User: Which surface does this 84-residue minibinder cover on its target, gamma-L-glutamyl-butirosin B gamma-glutamyl cyclotransferase from Rosistilla?

Target: MDGATSFFVYGTLKRGECRERMWPHAPVEIQPAFAWGFLYDLGPYPAMTPGDDWIAGEIWTIASPHVAETLVVLDEIEGYDVASDNNLYDRVQIDWHRAPGDSSAGGTALTYHYARTDRLLAGQRIIGTQGEPAHWPSAG

Starting binder: QLPKEVTLTYLDSDGKPRSETIPLGKPPFFRKPSDSIKLYIGLDGVVFIEVFDEAALAEARRIAEQLRAQGLDPKDIINLYQRQ

Backbone model:
């Protein structure tokens, strides 16, 4: 898919997290980034949904020749299939920002929104604000 | 609709049957039935199963069937012996 080379990751795919090793190709660049949404702690992994909290994550930029394979691998990890109506996560495009509270987008990226929102509980939410964006893992 | 616990039966590394009751909803969120199988159990009822030895794949599938029968969703078996 032409034009989509950056991924916003907020969970197990980040540097230092358990799925980092599963990226099929080294990124050109990794940078801190922020996005709007709600973040939930599901234990061994988080879930992000549309929303108006600030969430801290990372932009991983993947060189154009590697994007197709990267999509296949990440879609498998996240349980996304375009033909399915029962996905675990859906791949979507979002804006990302260089700082919380910055209305100017730094660019666009692909990310994975949790698709089974009826399974999310209010007590699992990691509250994020402009002054203290939500991040996973939290508190530690 | 998630159960408070699940009971798994499986063969350990010595080939002996074990039965384990795993409480849901609190840490630790993973279990290792053997050196070759790791389960990640999410609060949403989804279970990721990692397999580190091809010989353990049949046992991992048997565990997945038990999880599904008890209302959990063993979404994917991840074959790390093929990715390494």
């Amino acid at each position: 898919m032409d034009g989509a080379t950056s991924f916003f990751v907020y969970g197990t795919l980040k540097r230092g997290e358990c799925r980092e090793r599963m990226w099929p190709h080294a990124p050109v660049e990794i940078q801190p980034a922020f996005a709007w949404g709600f973040l939930y702690d599901l234990g061994p992994y988080p879930a992000m949904t549309p929303g108006d909290d600030w969430i801290a994550g990372e932009i991983w930029t993947i060189a154009s020749p590697h994007v197709a394979e990267t999509l296949v691998v990440l879609d498998e990890i996240e349980g996304y299939d375009v033909a399915s109506d029962n996905n675990l996560y859906d791949r979507v495009q979002i804006d990302w920002h260089r700082a919380p509270g910055d209305s100017s987008a730094g660019g666009t990226a692909l990310t994975y929104h949790y698709a089974r929102t009826d399974r999310l509980l209010a007590g699992q939410r990691i509250i994020g604000t402009q002054g203290e964006p939500a991040h996973w893992p939290s508190a530690g | 609709q998630l159960p408070k616990e699940v009971t798994l039966t499986y063969l350990d590394s010595d080939g002996k049957p074990r039965s384990e009751t795993i409480p849901l909803g609190k840490p630790p969120f993973f279990r290792k039935p053997s050196d070759s199988i790791k389960l990640y159990i999410g609060l949403d009822g989804v279970v990721f199963i990692e397999v580190f030895d091809e010989a353990a794949l049949a046992e991992a599938r048997r565990i997945a069937e038990q999880l599904r029968a008890q209302g959990l969703d063993p979404k994917d078996i991840i074959n790390l012996y093929q990715r390494q």

Model: It covers a patch made largely of target loops, where L42, P44, Y45 and L88 offer nonpolar surface and R19, R116 and R119 supply positive charge. All structures and binding effects here are computed estimates, not measurements.

User: Suppose L80F is introduced into the binder. What happens to its binding?

Model: It is predicted to weaken. Binder L80, on strand 5, has no steady contact with the target, and the phenylalanine variant cannot be placed reliably. The contacts do not explain the decline. The starting binder stays.

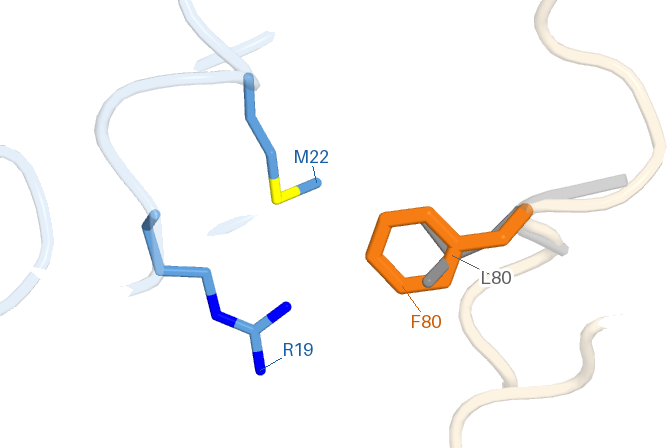
L80F is overlaid on the earlier pose near target R19 and M22, with the old side chain gray, the new one orange and target residues blue. Each close-up shows one of several predicted models, with close polar atoms joined by dashes; some don't hold up in repeat predictions, and the text doesn't count them.

User: Should I expect K75L to boost binding?

Model: Yes, a boost is predicted. The binder's loop lysine sits close to target R116, pairing two positive charges. Leucine instead rests against target L88, and binder L80 now reaches target M22. Relief of charge repulsion is a plausible reason for the gain. This becomes the best design so far.

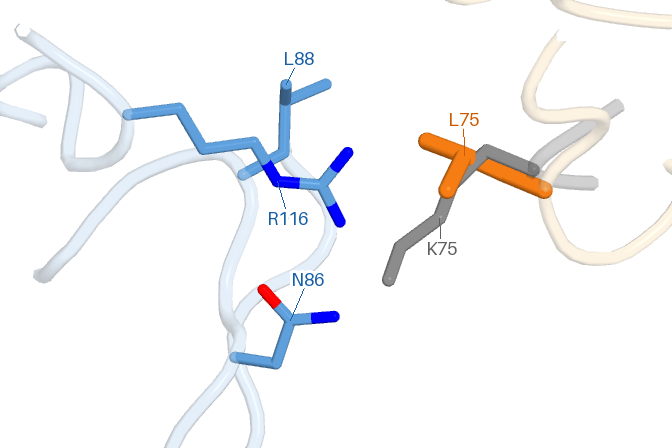
K75L is shown with target N86, L88 and R116.

User: Suppose I41L+D44F+I78V is added. Does this become a poorer binder?

Model: Yes, a far poorer one is expected, with no dependable pose. Binder I41 only grazes target P44, and binder I78 grazes target R19 and M22. The binder's loop residue D44 does much more: it nestles against target L42, Y45, Y114 and R119, hydrogen bonds to both tyrosines, and has a backbone hydrogen bond with that arginine. Phenylalanine cannot replace the side-chain bonds, making D44F the main suspect, though it is not tested alone. All three are dropped.

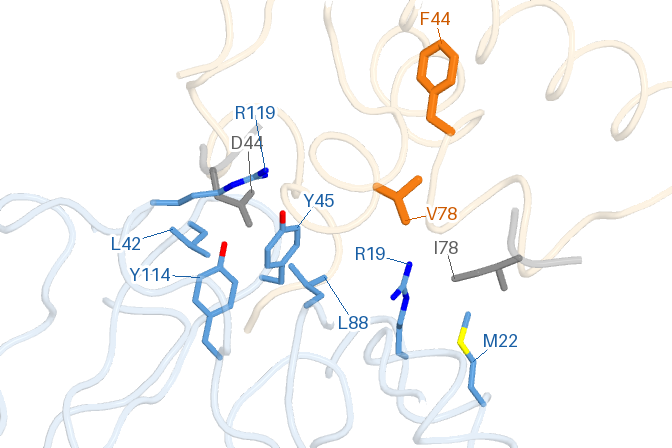
D44F and I78V are overlaid on the earlier pose with target R19, M22, L42, Y45, L88, Y114 and R119.

User: What happens to binding if L80F is introduced now, alongside K75L?

Model: Little change is predicted. Leucine and phenylalanine both lie against target M22, whose flexible side chain can presumably accommodate either. The same substitution ranks lower in the starting binder, so its effect depends on context. The best design so far keeps L80.

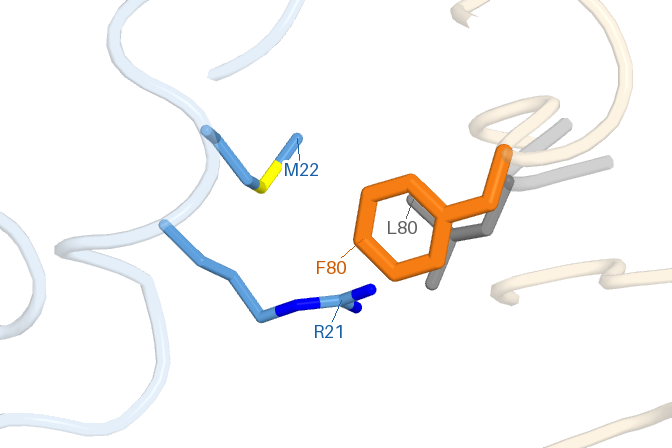
L80F is shown with target R21 and M22.

User: Should I expect Y40D+L43P+L80H to strengthen binding?

Model: No, a steep decline is predicted, and the binder's placement becomes uncertain. Beforehand, binder Y40 touches target P44, binder L80 touches target M22, and binder L43 both contacts target L42 and shares a backbone-to-backbone hydrogen bond with it. Proline restricts the backbone and lacks an amide hydrogen, so it could disrupt that pairing, while aspartate and histidine may suit nonpolar partners poorly. The blame cannot be divided, and none is kept.

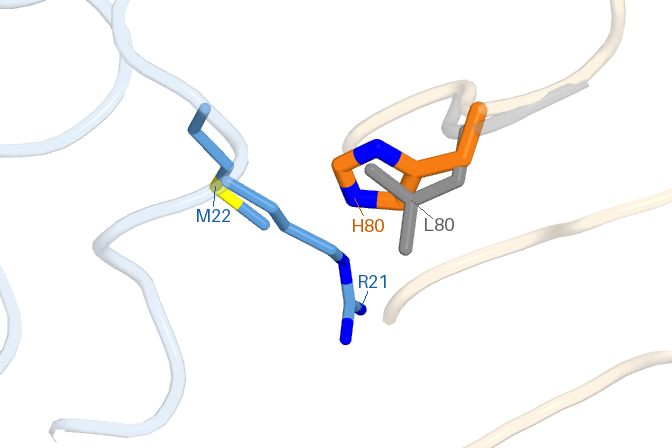
L80H is overlaid on the earlier pose beside target R21 and M22.

User: With V46A present, is this a poorer binder of the target?

Model: Yes, a much poorer one in the prediction. Binder V46, on strand 4, presses against target L88, and the alanine variant has no reliable pose. Losing two methyl groups probably leaves a gap in the hydrophobic packing. Valine stays.

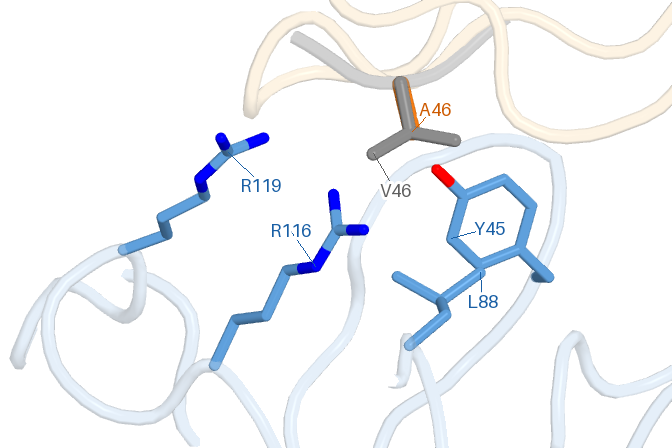
V46A is overlaid on the earlier pose with target Y45, L88, R116 and R119.

User: Suppose Y40V+E50D+L80F goes into the binder. How does binding respond?

Model: It is predicted to improve. On strand 3, binder V40 touches target P44 and Y45, where tyrosine reaches only the proline. On strand 4, binder D50 keeps glutamate's salt bridge to target R19 with a shorter side chain. Binder F80 retains the contact with target M22. Smaller residues at 40 and 50 may fit more snugly, but no substitution can take individual credit. All three join K75L in the best design so far.

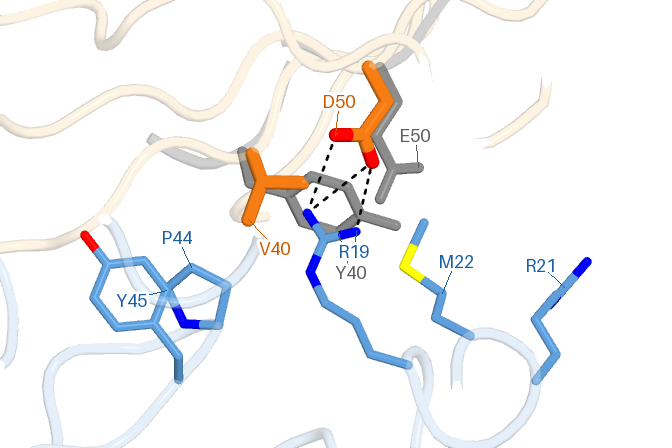
Y40V and E50D are shown with target R19, R21, M22, P44 and Y45.

User: Should I expect a boost from restoring the lysine with L75K?

Model: No, expect a decline. Binder L75 now only brushes target L88 and R116, whereas lysine packs against L88 yet ranks lower. Contact with that leucine therefore does not explain the preference. A positive charge near the target's arginines may be the cost, although no close charge pairing appears in this variant. L75 stays.

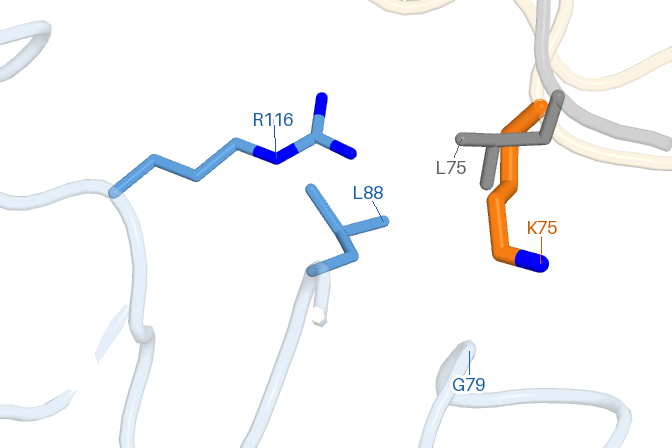
L75K is shown with target G79, L88 and R116.

User: Suppose F48T+D50S+L75F is present. Does the binder get worse?

Model: Yes, predicted binding is far worse, with no trustworthy pose. Threonine removes the ring that binder F48 lays against target Y45 and L88, and serine removes the charge that pairs binder D50 with target R19. Phenylalanine adds bulk at binder 75, beside target L88 and R116. The two strand 4 losses seem the likelier causes, but the effects are not separated. The variant is set aside.

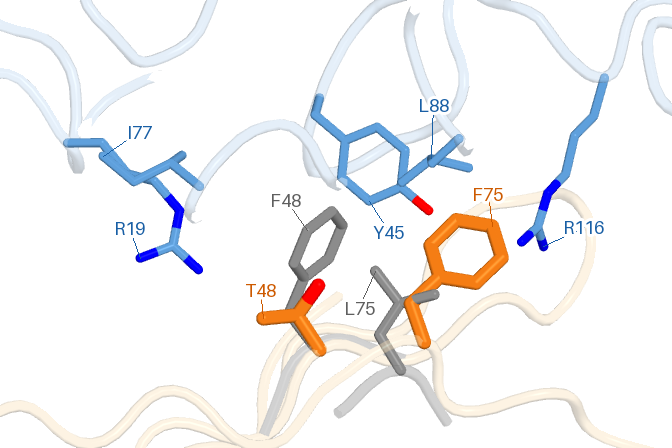
L75F and F48T are overlaid on the earlier pose with target R19, Y45, I77, L88 and R116.

User: What does introducing G45R do to binding?

Model: It is expected to weaken sharply. Binder G45, on strand 4 just after D44, makes glancing contact with target R119. The arginine variant cannot be positioned with confidence. Added bulk, repulsion from the target's arginine or loss of a backbone shape that favors glycine could each be responsible. Glycine is retained.

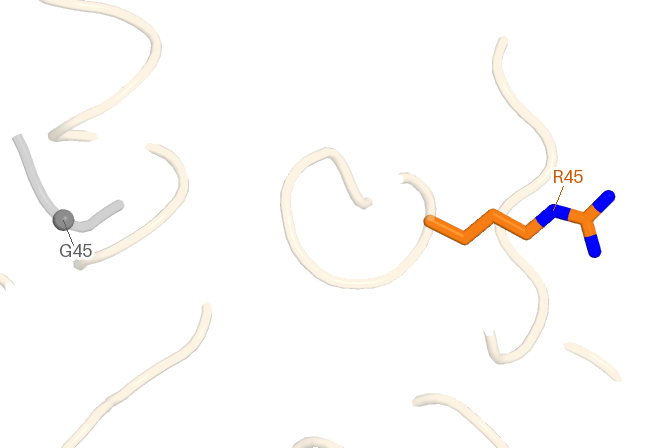
G45R is overlaid on the earlier pose, with no target residue close enough to draw.

User: Is F48W likely to boost binding?

Model: No, a decline is predicted. Tryptophan keeps phenylalanine's contacts with target Y45 and L88 and adds target I77, while binder V46 gains a backbone hydrogen bond to target Y45. These gains do not explain the result, though the larger ring might fit awkwardly. More contact need not mean a better design, and F48 stays.

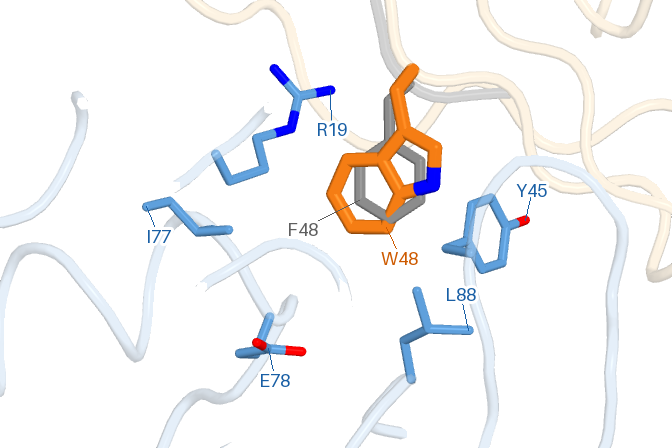
F48W is shown with target R19, Y45, I77, E78 and L88.

User: Suppose F48M is present instead. Is the binder poorer?

Model: No, it is predicted to be about as good as before. Methionine holds the contact with target Y45 but loses target L88. This suggests that a hydrophobic side chain of suitable size can serve without being aromatic. With no gain, the best design so far keeps F48.

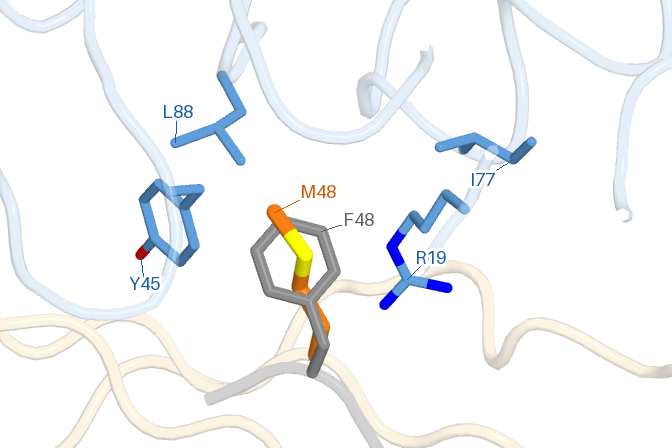
F48M is shown with target R19, Y45, I77 and L88.

User: If D50Q is introduced, what happens to binding?

Model: It is predicted to fall a long way. Binder D50 forms a salt bridge with target R19, and the glutamine variant finds no convincing pose. Glutamine can hydrogen bond but is neutral. Since both aspartate and glutamate make the bridge, the missing charge is the likely cause. D50 remains.

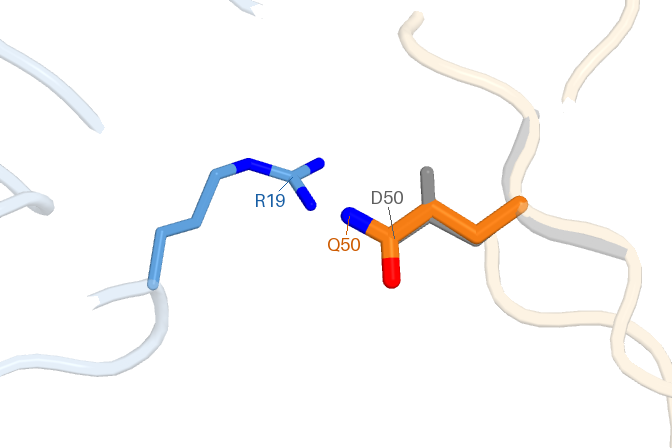
D50Q is overlaid on the earlier pose beside target R19.

User: Should I expect N79F to help binding?

Model: Yes, an improvement is predicted. Neither asparagine nor phenylalanine at this strand 5 position touches the target steadily, so the effect appears indirect. Binder F48 gains contact with target R19, binder D50 with target M22, and binder F52 with target R21. Meanwhile, binder D73 loses salt bridges to target R116 and R119. The new ring may alter the binder's own packing and shift how it sits. N79F joins the best design so far.

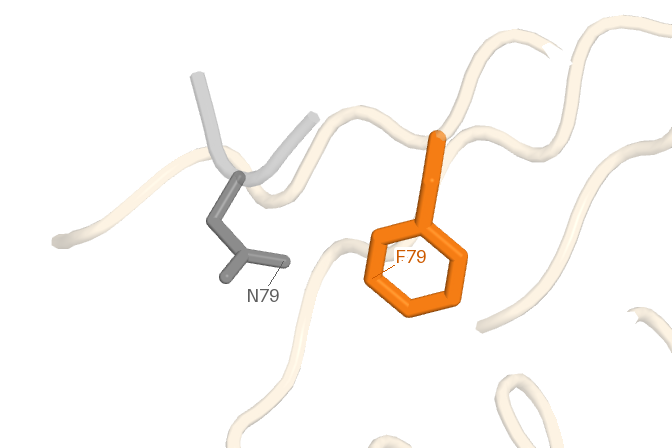
N79F is shown with the old binder overlaid on the new pose and no target residue close enough to draw.

User: Suppose F48V+D50W+F52T is present. Does that make a poorer binder?

Model: Yes, a far poorer one is predicted. Binder V48 only skims target R19 and gives up target Y45 and L88. Binder W50 lies against target R19 and M22 but cannot form the salt bridge. Binder T52 loses the loop's hold on target R21 and M22. Elsewhere, binder I78 loses target L88, and binder F80 loses target M22 and V73. Lost packing and lost charge probably both matter, and none of the three is kept.

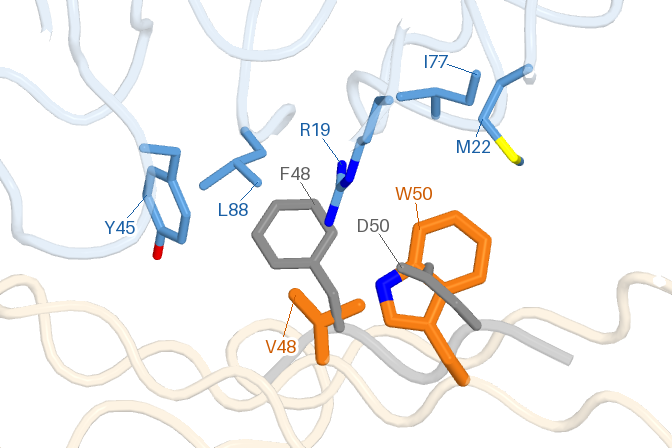
F48V and D50W are shown with target R19, M22, Y45, I77 and L88.

User: What becomes of binding if K38V is introduced?

Model: It is expected to weaken greatly. Binder K38, on strand 3, scarcely reaches target C18, yet the valine variant has no reliable placement. So faint a contact does not account for the drop. K38 stays.

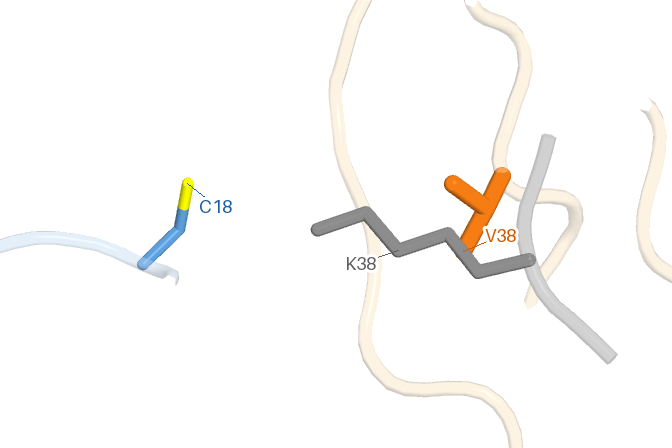
K38V is overlaid on the earlier pose beside target C18.

User: Which design is best overall?

Model: The one carrying Y40V+E50D+K75L+N79F+L80F. Its predicted binding is far better than the starting binder's, and its interface is modelled with confidence.

Final binder: QLPKEVTLTYLDSDGKPRSETIPLGKPPFFRKPSDSIKLVIGLDGVVFIDVFDEAALAEARRIAEQLRAQGLDPLDIIFFYQRQ

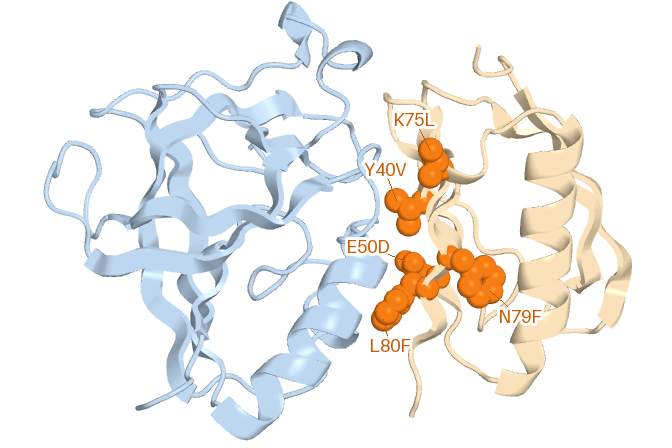
The whole final complex shows the target in pale blue, the binder in pale orange and side chains that differ from the start as orange spheres.

User: What does this target want from a binder?

Model: The predictions favor fitted hydrophobic side chains supported by well-placed acids. Binder D44 hydrogen bonds to target Y45 and Y114, beside the backbone pairing of binder L43 with target L42. An acid at binder 50 meets target R19. Binder D76 also pairs with target R116 and R119 in the final model, though no variant tests it.

For packing, they favor binder F29, F30 and V40 around target P44, valine at binder 46 against target L88, and phenylalanine or methionine at binder 48 against target Y45. Binder F52 and F80 cover target M22, although leucine does about as well at 80 in one background. They also favor binder K38, G45 and F79, despite little or no direct contact.

The predictions argue against positive charge at binder 45 or 75, near the target's arginines, and against removing the acid at 50, shrinking 46 to alanine or enlarging 48 to tryptophan. Disturbing binder L43 or D44 also looks risky, though that evidence comes only from combined substitutions.